# Side-chain swaps in a minibinder for segregation and condensation protein B

The target was bacterial segregation and condensation protein B.

Target sequence: MTIEALCASLEAILFASGEPVEANKIAQVLGVEEDFLHKVMKTMQDKYDSPSSGLQIIQLGKSYQLCTKPVHAKLIQQALLIRKNVPLSNAAMEVLAVIAYNQPVTRAFVEQVRGVDSAQVVSSLVEKGLVEEAGRLEIPGRPIAYQTTPAFLRTFGISSLSELPSLPNEENGGQEDEEREKTHNETV

Starting binder sequence: RSPRERLRRIMRAFLEGKLDDLDRALKANGVSEEERERRRRLYSSEDKIAPAFDDLRDNAPGALLQ

This is the structural model for those sequences.
Amino acid sequence: MTIEALCASLEAILFASGEPVEANKIAQVLGVEEDFLHKVMKTMQDKYDSPSSGLQIIQLGKSYQLCTKPVHAKLIQQALLIRKNVPLSNAAMEVLAVIAYNQPVTRAFVEQVRGVDSAQVVSSLVEKGLVEEAGRLEIPGRPIAYQTTPAFLRTFGISSLSELPSLPNEENGGQEDEEREKTHNETV
Amino acid sequence: RSPRERLRRIMRAFLEGKLDDLDRALKANGVSEEERERRRRLYSSEDKIAPAFDDLRDNAPGALLQ
């Protein structure tokens, strides 16, 4: 398959999906190595950087998505009469931040950190597509764990969670150590 | 410090790390320098974390419509 034909196939796949598509799945379907796919994607991203294109390809974790450029957001909203997103509450932002920095986490962990019931706020973030279920933890009760979504990454203009700002947390022990144990993180 | 205070510091660090990205997106959408500076000052307030995130969401790369 020529490079031109490969680029065309990639564009068609990403356009038809409209959602993030995992790079390993694309590489498997096209019969190419994943490392080579990433190189082709970089070339396509560079071509989309042209000011004559309204589109871009962004990487979201291990996935790629074809998107419109931010410069056109207002025009698209006006032209298609798309309503703005429903505003997030301060409570929703608190929950989202707890999840983003500690995922995968249970609802109970979120409530412990916040000191208030958070069940409905977590459900709202799931409905908004910013948070998703991440399976169940193998502890008594097998509670549902939650994590952020590719839409969360896209909203913040980052390609992975490793790009989140470092926390200005204190180095003291006690509470921070206890919270780390309760997050059920893949620590160390 | 209380768990709520630590959470607020986390959220502010998160938001502050994205204020330059937000400014670039707003500039790209034709928001005046005066209005962008007004919003940056506004979003530096402890009470305005959610409105700042909503601004980020409204100016993020757009998913293609179904």
């Amino acid at each position: 398959m020529t490079i031109e034909a490969l680029c065309a196939s990639l564009e068609a796949i990403l356009f038809a999906s409209g959602e993030p598509v995992e790079a390993n799945k694309i590489a498997q379907v096209l019969g190419v190595e994943e490392d080579f796919l990433h190189k082709v994607m970089k070339t396509m991203q560079d071509k989309y950087d042209s000011p004559s294109s309204g589109l871009q390809i962004i990487q979201l974790g291990k996935s790629y998505q074809l998107c419109t450029k931010p410069v056109h957001a207002k025009l698209i909203q006006q032209a298609l009469l798309i309503r703005k997103n429903v505003p997030l509450s301060n409570a929703a932002m608190e929950v989202l931040a707890v999840i983003a920095y500690n995922q995968p986490v249970t609802r109970a962990f979120v409530e412990q950190v916040r000191g208030v019931d958070s069940a409905q706020v977590v459900s709202s973030l799931v409905e908004k597509g910013l948070v998703e279920e991440a399976g169940r933890l193998e502890i008594p009760g097998r509670p549902i764990a939650y994590q952020t979504t590719p839409a969360f990454l896209r909203t913040f203009g980052i390609s992975s969670l490793s790009e989140l700002p470092s926390l200005p947390n204190e180095e003291n022990g006690g509470q921070e150590d206890e919270e780390r144990e309760k997050t059920h993180n893949e620590t160390v | 410090r209380s768990p709520r205070e630590r959470l607020r510091r986390i959220m502010r660090a998160f938001l502050e790390g994205k204020l330059d990205d937000l400014d670039r997106a707003l500039k790209a959408n034709g928001v005046s320098e005066e209005e962008r500076e007004r919003r940056r000052r506004l979003y530096s307030s402890e009470d305005k974390i959610a409105p700042a995130f909503d601004d980020l969401r409204d100016n993020a790369p757009g998913a293609l419509l179904q």

All structures and binding outcomes here were predicted by a model, not measured in the lab.

## Helix 3 and the tail

The first variant, A50N/L56E, changed two residues in the binder's helix 3. A50 had grazed target L88, S89, N90 and M93, and L56 had just reached target T155. The variant was inferior to the start by the score. It had no reliable pose, so its new contacts were unknown, but polar groups may have been poorly suited to a partly hydrophobic surface.

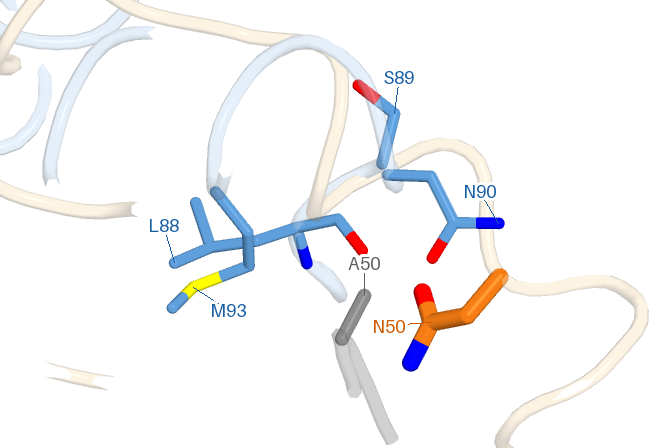
A50N near target L88, S89, N90 and M93, with the old side chain in gray, the new one in orange and the target's residues in blue. These views use one predicted model apiece and draw its polar contacts as dashes; some don't hold up in repeat predictions, and the text doesn't count them.

L56Y/L64Q put a ring at position 56 and an amide in the tail, where L64 had rested against target F15 and L66. By the score, this too was inferior, and its placement was uncertain. Either leucine could have been missed, and the start remained the best design so far.

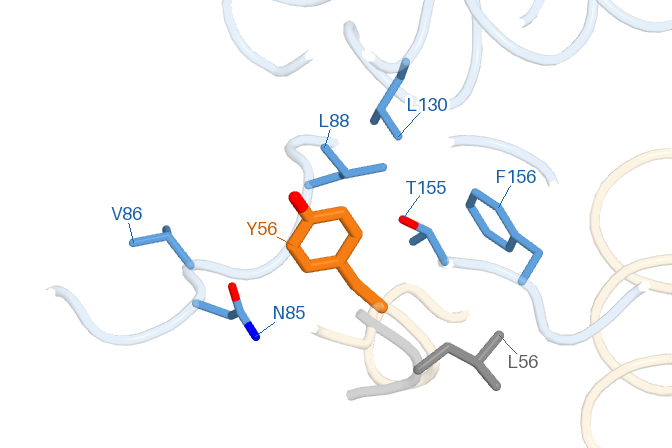
L56Y with target L88, L130, T155 and F156.

## The start of helix 1

P3Y/R6Y replaced two residues that only brushed the target, P3 at V113 and R6 at N169. The result was superior by the score, and both swaps were carried forward. Y3 hydrogen-bonded to target N102 and lay against V113, while Y6 met target P168. Tyrosine offers both a broad ring and a hydroxyl, which probably suited this mixed surface, though neither swap was tested alone.

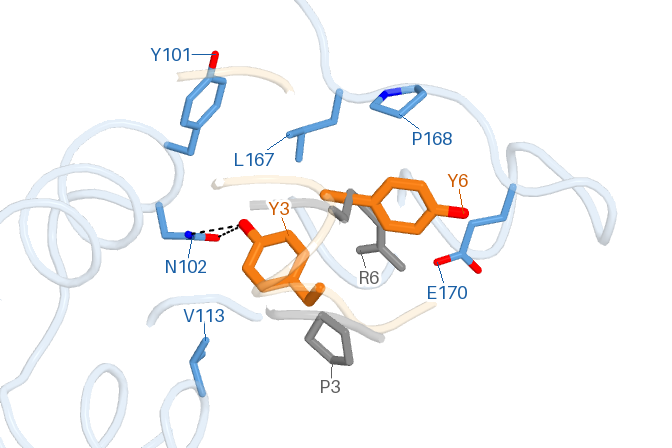
P3Y/R6Y beside target Y101, N102, V113 and P168.

## The polar end of helix 3 and outlying positions

In R1M/D54N, the old R1 had no steady partner, whereas D54 had touched target P87 and hydrogen-bonded to the backbone of L88. The score placed this variant as far inferior to the best design so far. With no trustworthy pose, the contacts could not explain the drop or assign it to one swap.

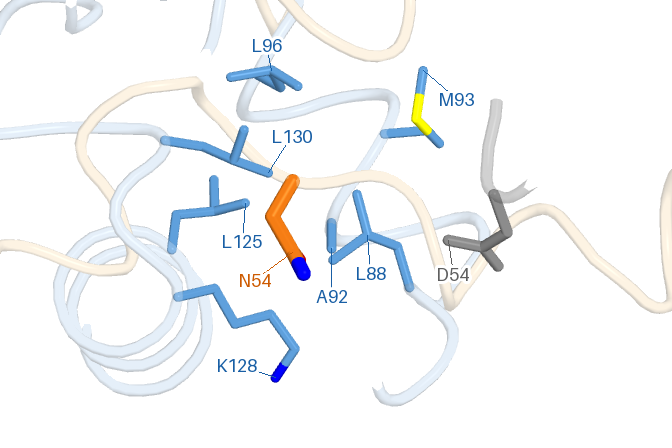
D54N with target L88, A92, M93 and L96.

I10Y/D58Y introduced two more tyrosines. I10, in helix 1, had nestled against target P165, L167 and P168. D58 had touched target K84 and hydrogen-bonded to N85 and, through its own backbone, to Q77. The pair proved far inferior by the score and could not be placed with confidence. A ring may have crowded position 10, or the loss of an acid beside a target lysine may have mattered.

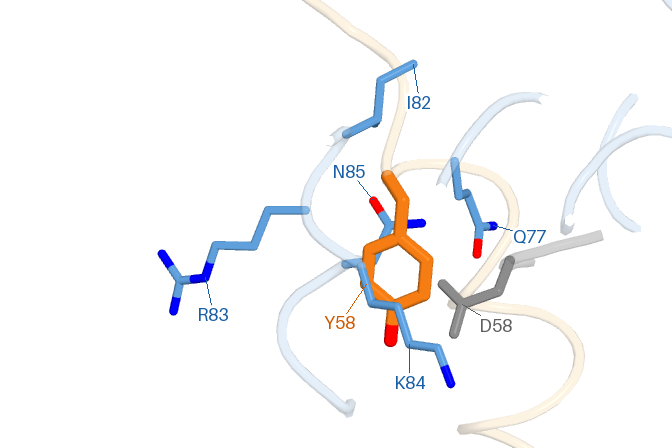
D58Y near target Q77, K84 and N85.

Next came R38W/R57H. R38, in helix 2, had no lasting target contact, but R57 had leaned on target N85 and T155 and hydrogen-bonded to N85 and the backbone of V86. This variant was far inferior by the score, and its binding mode was unresolved. Histidine is shorter than arginine and usually neutral, so it may have failed to reach the same partners.

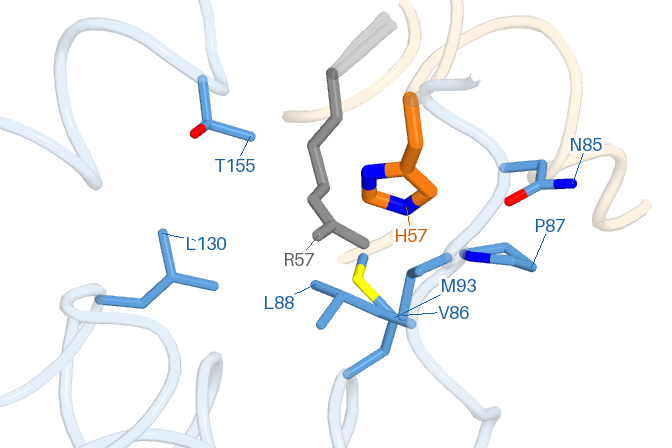
R57H among target N85, V86, P87 and T155.

R57F/A63T replaced that same arginine, along with a tail alanine that had skimmed target G18, Q65 and R154. Again the design was far inferior by the score, with no dependable pose. A phenylalanine side chain cannot supply arginine's hydrogen bonds. Both variants at position 57 were consistent with those bonds mattering, although each carried a second swap.

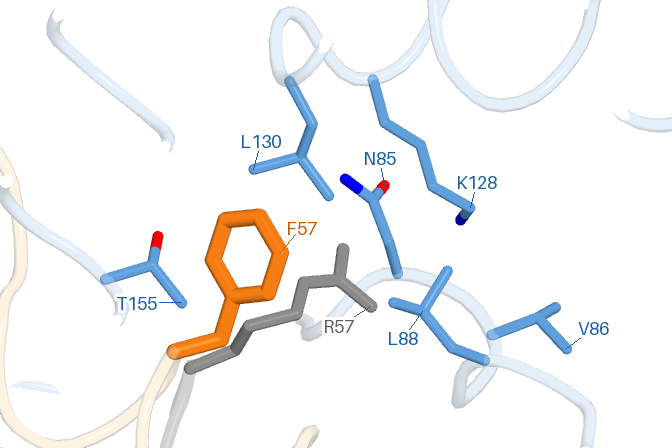
R57F with target N85, V86, L88 and T155.

D54Y/D58Q removed both acids facing the target's loop from K84 to L88. By the score it was inferior by a wide margin, and the model found no convincing complex. Tyrosine may have been too bulky beside target P87, or glutamine a poor substitute for the charged D58.

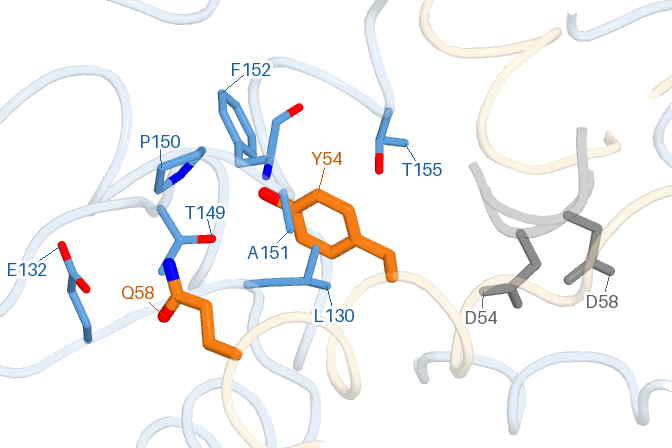
D54Y/D58Q overlaid on the earlier pose, with target L130, E132, F152 and T155.

R38Y/D47L altered helix 2 and a binder loop, at positions with no steady hold on the target. The variant came out far inferior by the score and lacked a reliable pose. Interface contacts did not explain this. One possibility is that trading two charges for hydrophobic groups disturbed the binder's own fold.

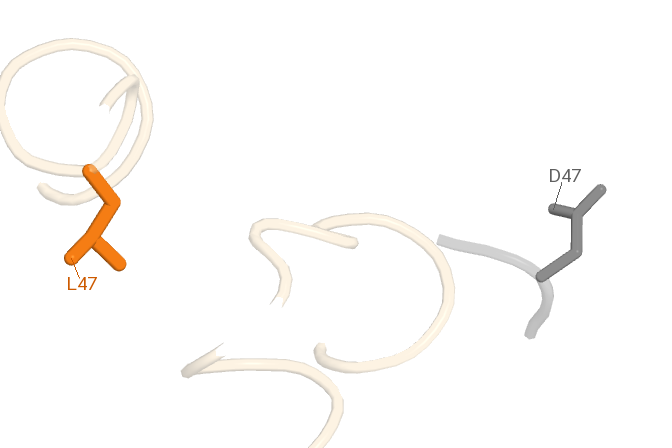
D47L, with no target residue close enough to be drawn.

## The face over target M93 and F156

F53W/D58L changed D58 again and enlarged F53, which had sat among target L88, M93, L96, L130, T155 and F156. This combination was far inferior by the score, and its position on the target was unclear. Tryptophan may have overfilled the hydrophobic site. However, every variant that replaced D58 fared badly, so the ring could not be blamed alone.

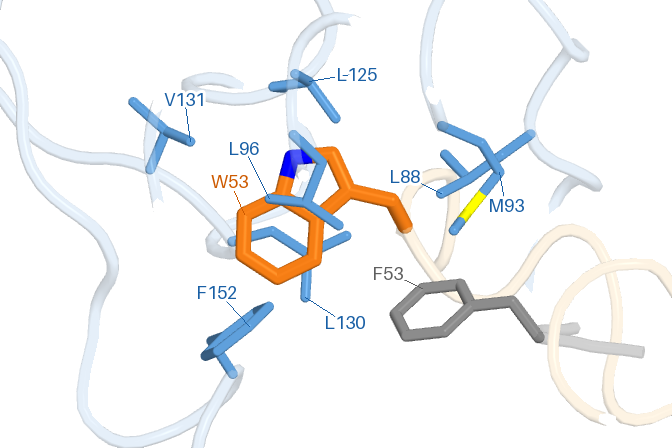
F53W with target L88, M93, L96, L130 and F152.

L15K/L22D put charges into helix 1, where L15 had pressed against target F156 and L22 had lightly touched target P70. The score marked it as far inferior, and no credible pose emerged. Charged groups are costly to shield from water, so they may have upset packing at the interface or within the binder.

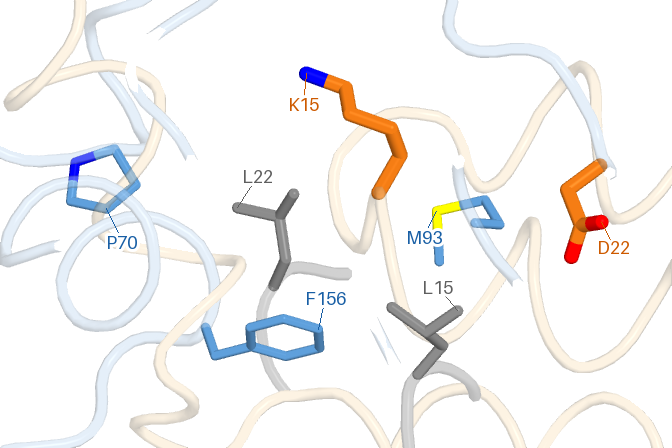
L15K/L22D near target P70, M93 and F156.

L22K/I49V tried the opposite charge at position 22 and trimmed one carbon from I49, which had contacted target M93. It was also far inferior by the score, leaving no pose firm enough to interpret. Position 22 may need a hydrophobic residue to support the fold, though reduced packing at position 49 could have contributed.

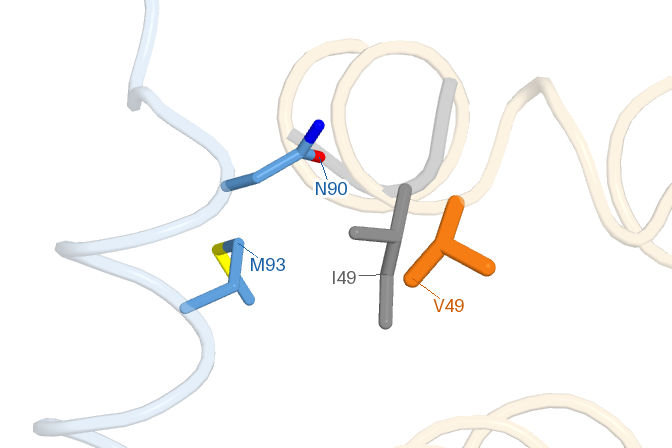
I49V beside target N90 and M93.

K18I/D54N replaced a helix 1 lysine that had lain against target F156, and revisited the aspartate at target P87 and L88. This variant was far superior by the score and became the best design so far, with both swaps carried forward.

I18 kept the contact with target F156, and N54 stayed against target P87 without the hydrogen bond to L88. The whole pose shifted: binder Y3 reached target Q112 and binder Y6 hydrogen-bonded to target N102. Binder R4 lost its salt bridge to target E94 and its hydrogen bond to the backbone of R114, but also moved away from that arginine's like charge.

Isoleucine plausibly suited the aromatic F156 better than a charged lysine did. Still, K18I was never tested alone. D54N had also appeared in the far inferior R1M/D54N, which showed how little one paired result says about either swap.

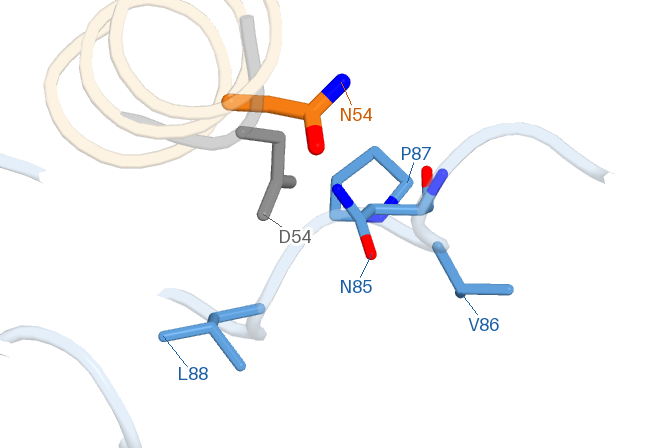
D54N beside target N85, V86, P87 and L88.

F14V/F53D removed two binder rings. F14 had contacted target M93, L96, A97, Y101, F152 and F156, and F53 had covered an overlapping patch that included L88 and T155. The outcome was far inferior by the score, without a well-defined complex. Shrinking one side chain and charging the other probably stripped away much of the interface's hydrophobic center.

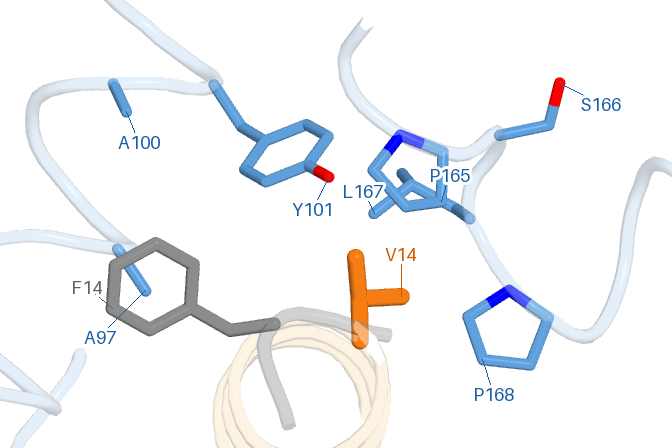
F14V with target A97, A100, Y101 and L167.

## Around the hydrophobic center

Y3F/L56K took the hydroxyl from Y3, which had rested on target Q112 and V113, and put a charge in place of L56, by now settled against target T155 and F156. By the score, the variant was far inferior, and its docking was uncertain. Lysine may have been unwelcome beside F156, although a role for the hydroxyl could not be excluded.

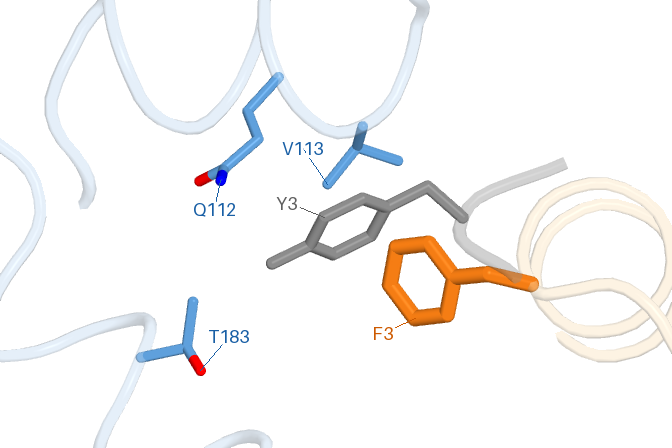
Y3F near target Q112, V113 and T183.

M11R/D21A changed two helix 1 residues: M11 had touched target M93 and E94, and D21 had touched target F156. The variant was about level by the score and was not carried forward. R11 formed a salt bridge with target E94 but lost M93, while A21 still met F156. The new charge pair may have roughly offset the lost packing.

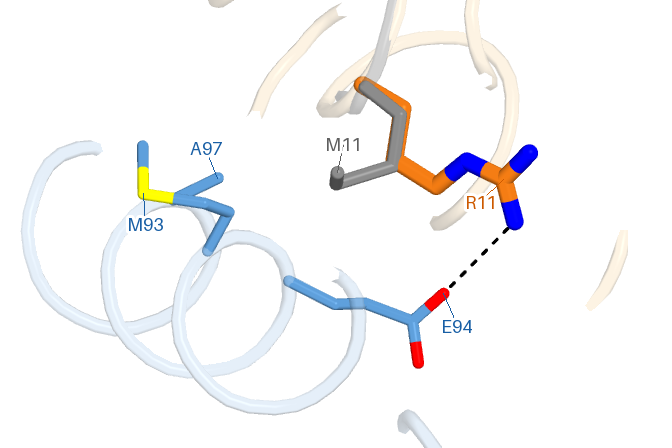
M11R beside target M93, E94 and A97.

L56A/A60L moved bulk from L56, against target T155 and F156, to the loop position of A60, which had also touched T155. This was inferior by the score. A56 made no steady target contact, and L60 reached only T155. Nearby, binder P61 lost its contacts with target I58 and R154. The added leucine apparently did not make up for the one removed.

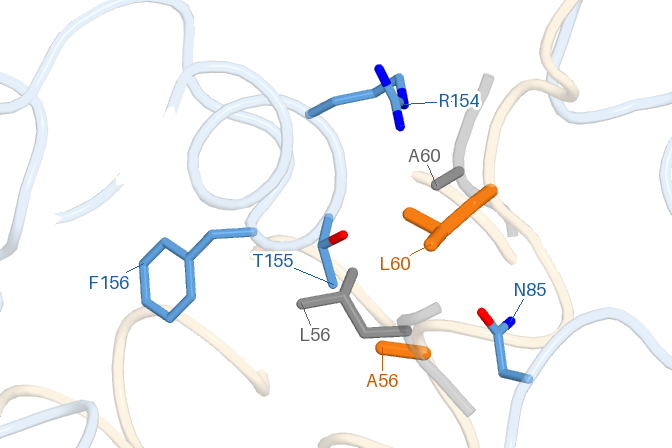
L56A/A60L with target N85, R154, T155 and F156.

## The interface as a whole

The best design overall carried P3Y/R6Y/K18I/D54N. It was far superior to the start by the score, and its interface was confidently predicted.

Final binder sequence: RSYREYLRRIMRAFLEGILDDLDRALKANGVSEEERERRRRLYSSEDKIAPAFNDLRDNAPGALLQ

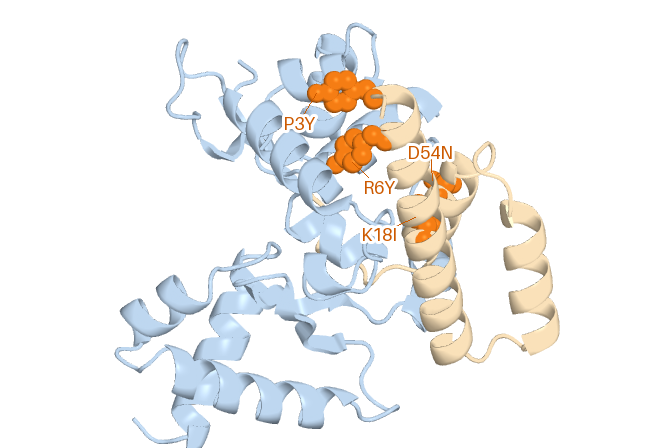
The final complex, with the target in pale blue, the binder in pale orange and the side chains that differ from the start as orange spheres.

The predictions favor a binder that covers the target's hydrophobic patch around M93, L96 and F156. Phenylalanines at binder positions 14 and 53 carry this center, supported by aliphatic residues at 10, 18, 49 and 56. At one edge, the favored design has tyrosines at 3 and 6, near target N102 and V113. At the other, it has arginine at 57 to hydrogen-bond with target N85 and V86, flanked by a compact polar residue at 54 and aspartate at 58. Binder P61 and G62 hold the tail against the target in the model, but were never varied. Position 11 appears to accept methionine or arginine.

The predictions disfavor charges in place of binder L15, L22, F53 or L56, added ring bulk at 10, 53 or 54, and replacing R57 or D58. Even positions away from the target were not safely changed. Because all swaps came in pairs, each single-position preference remains an inference.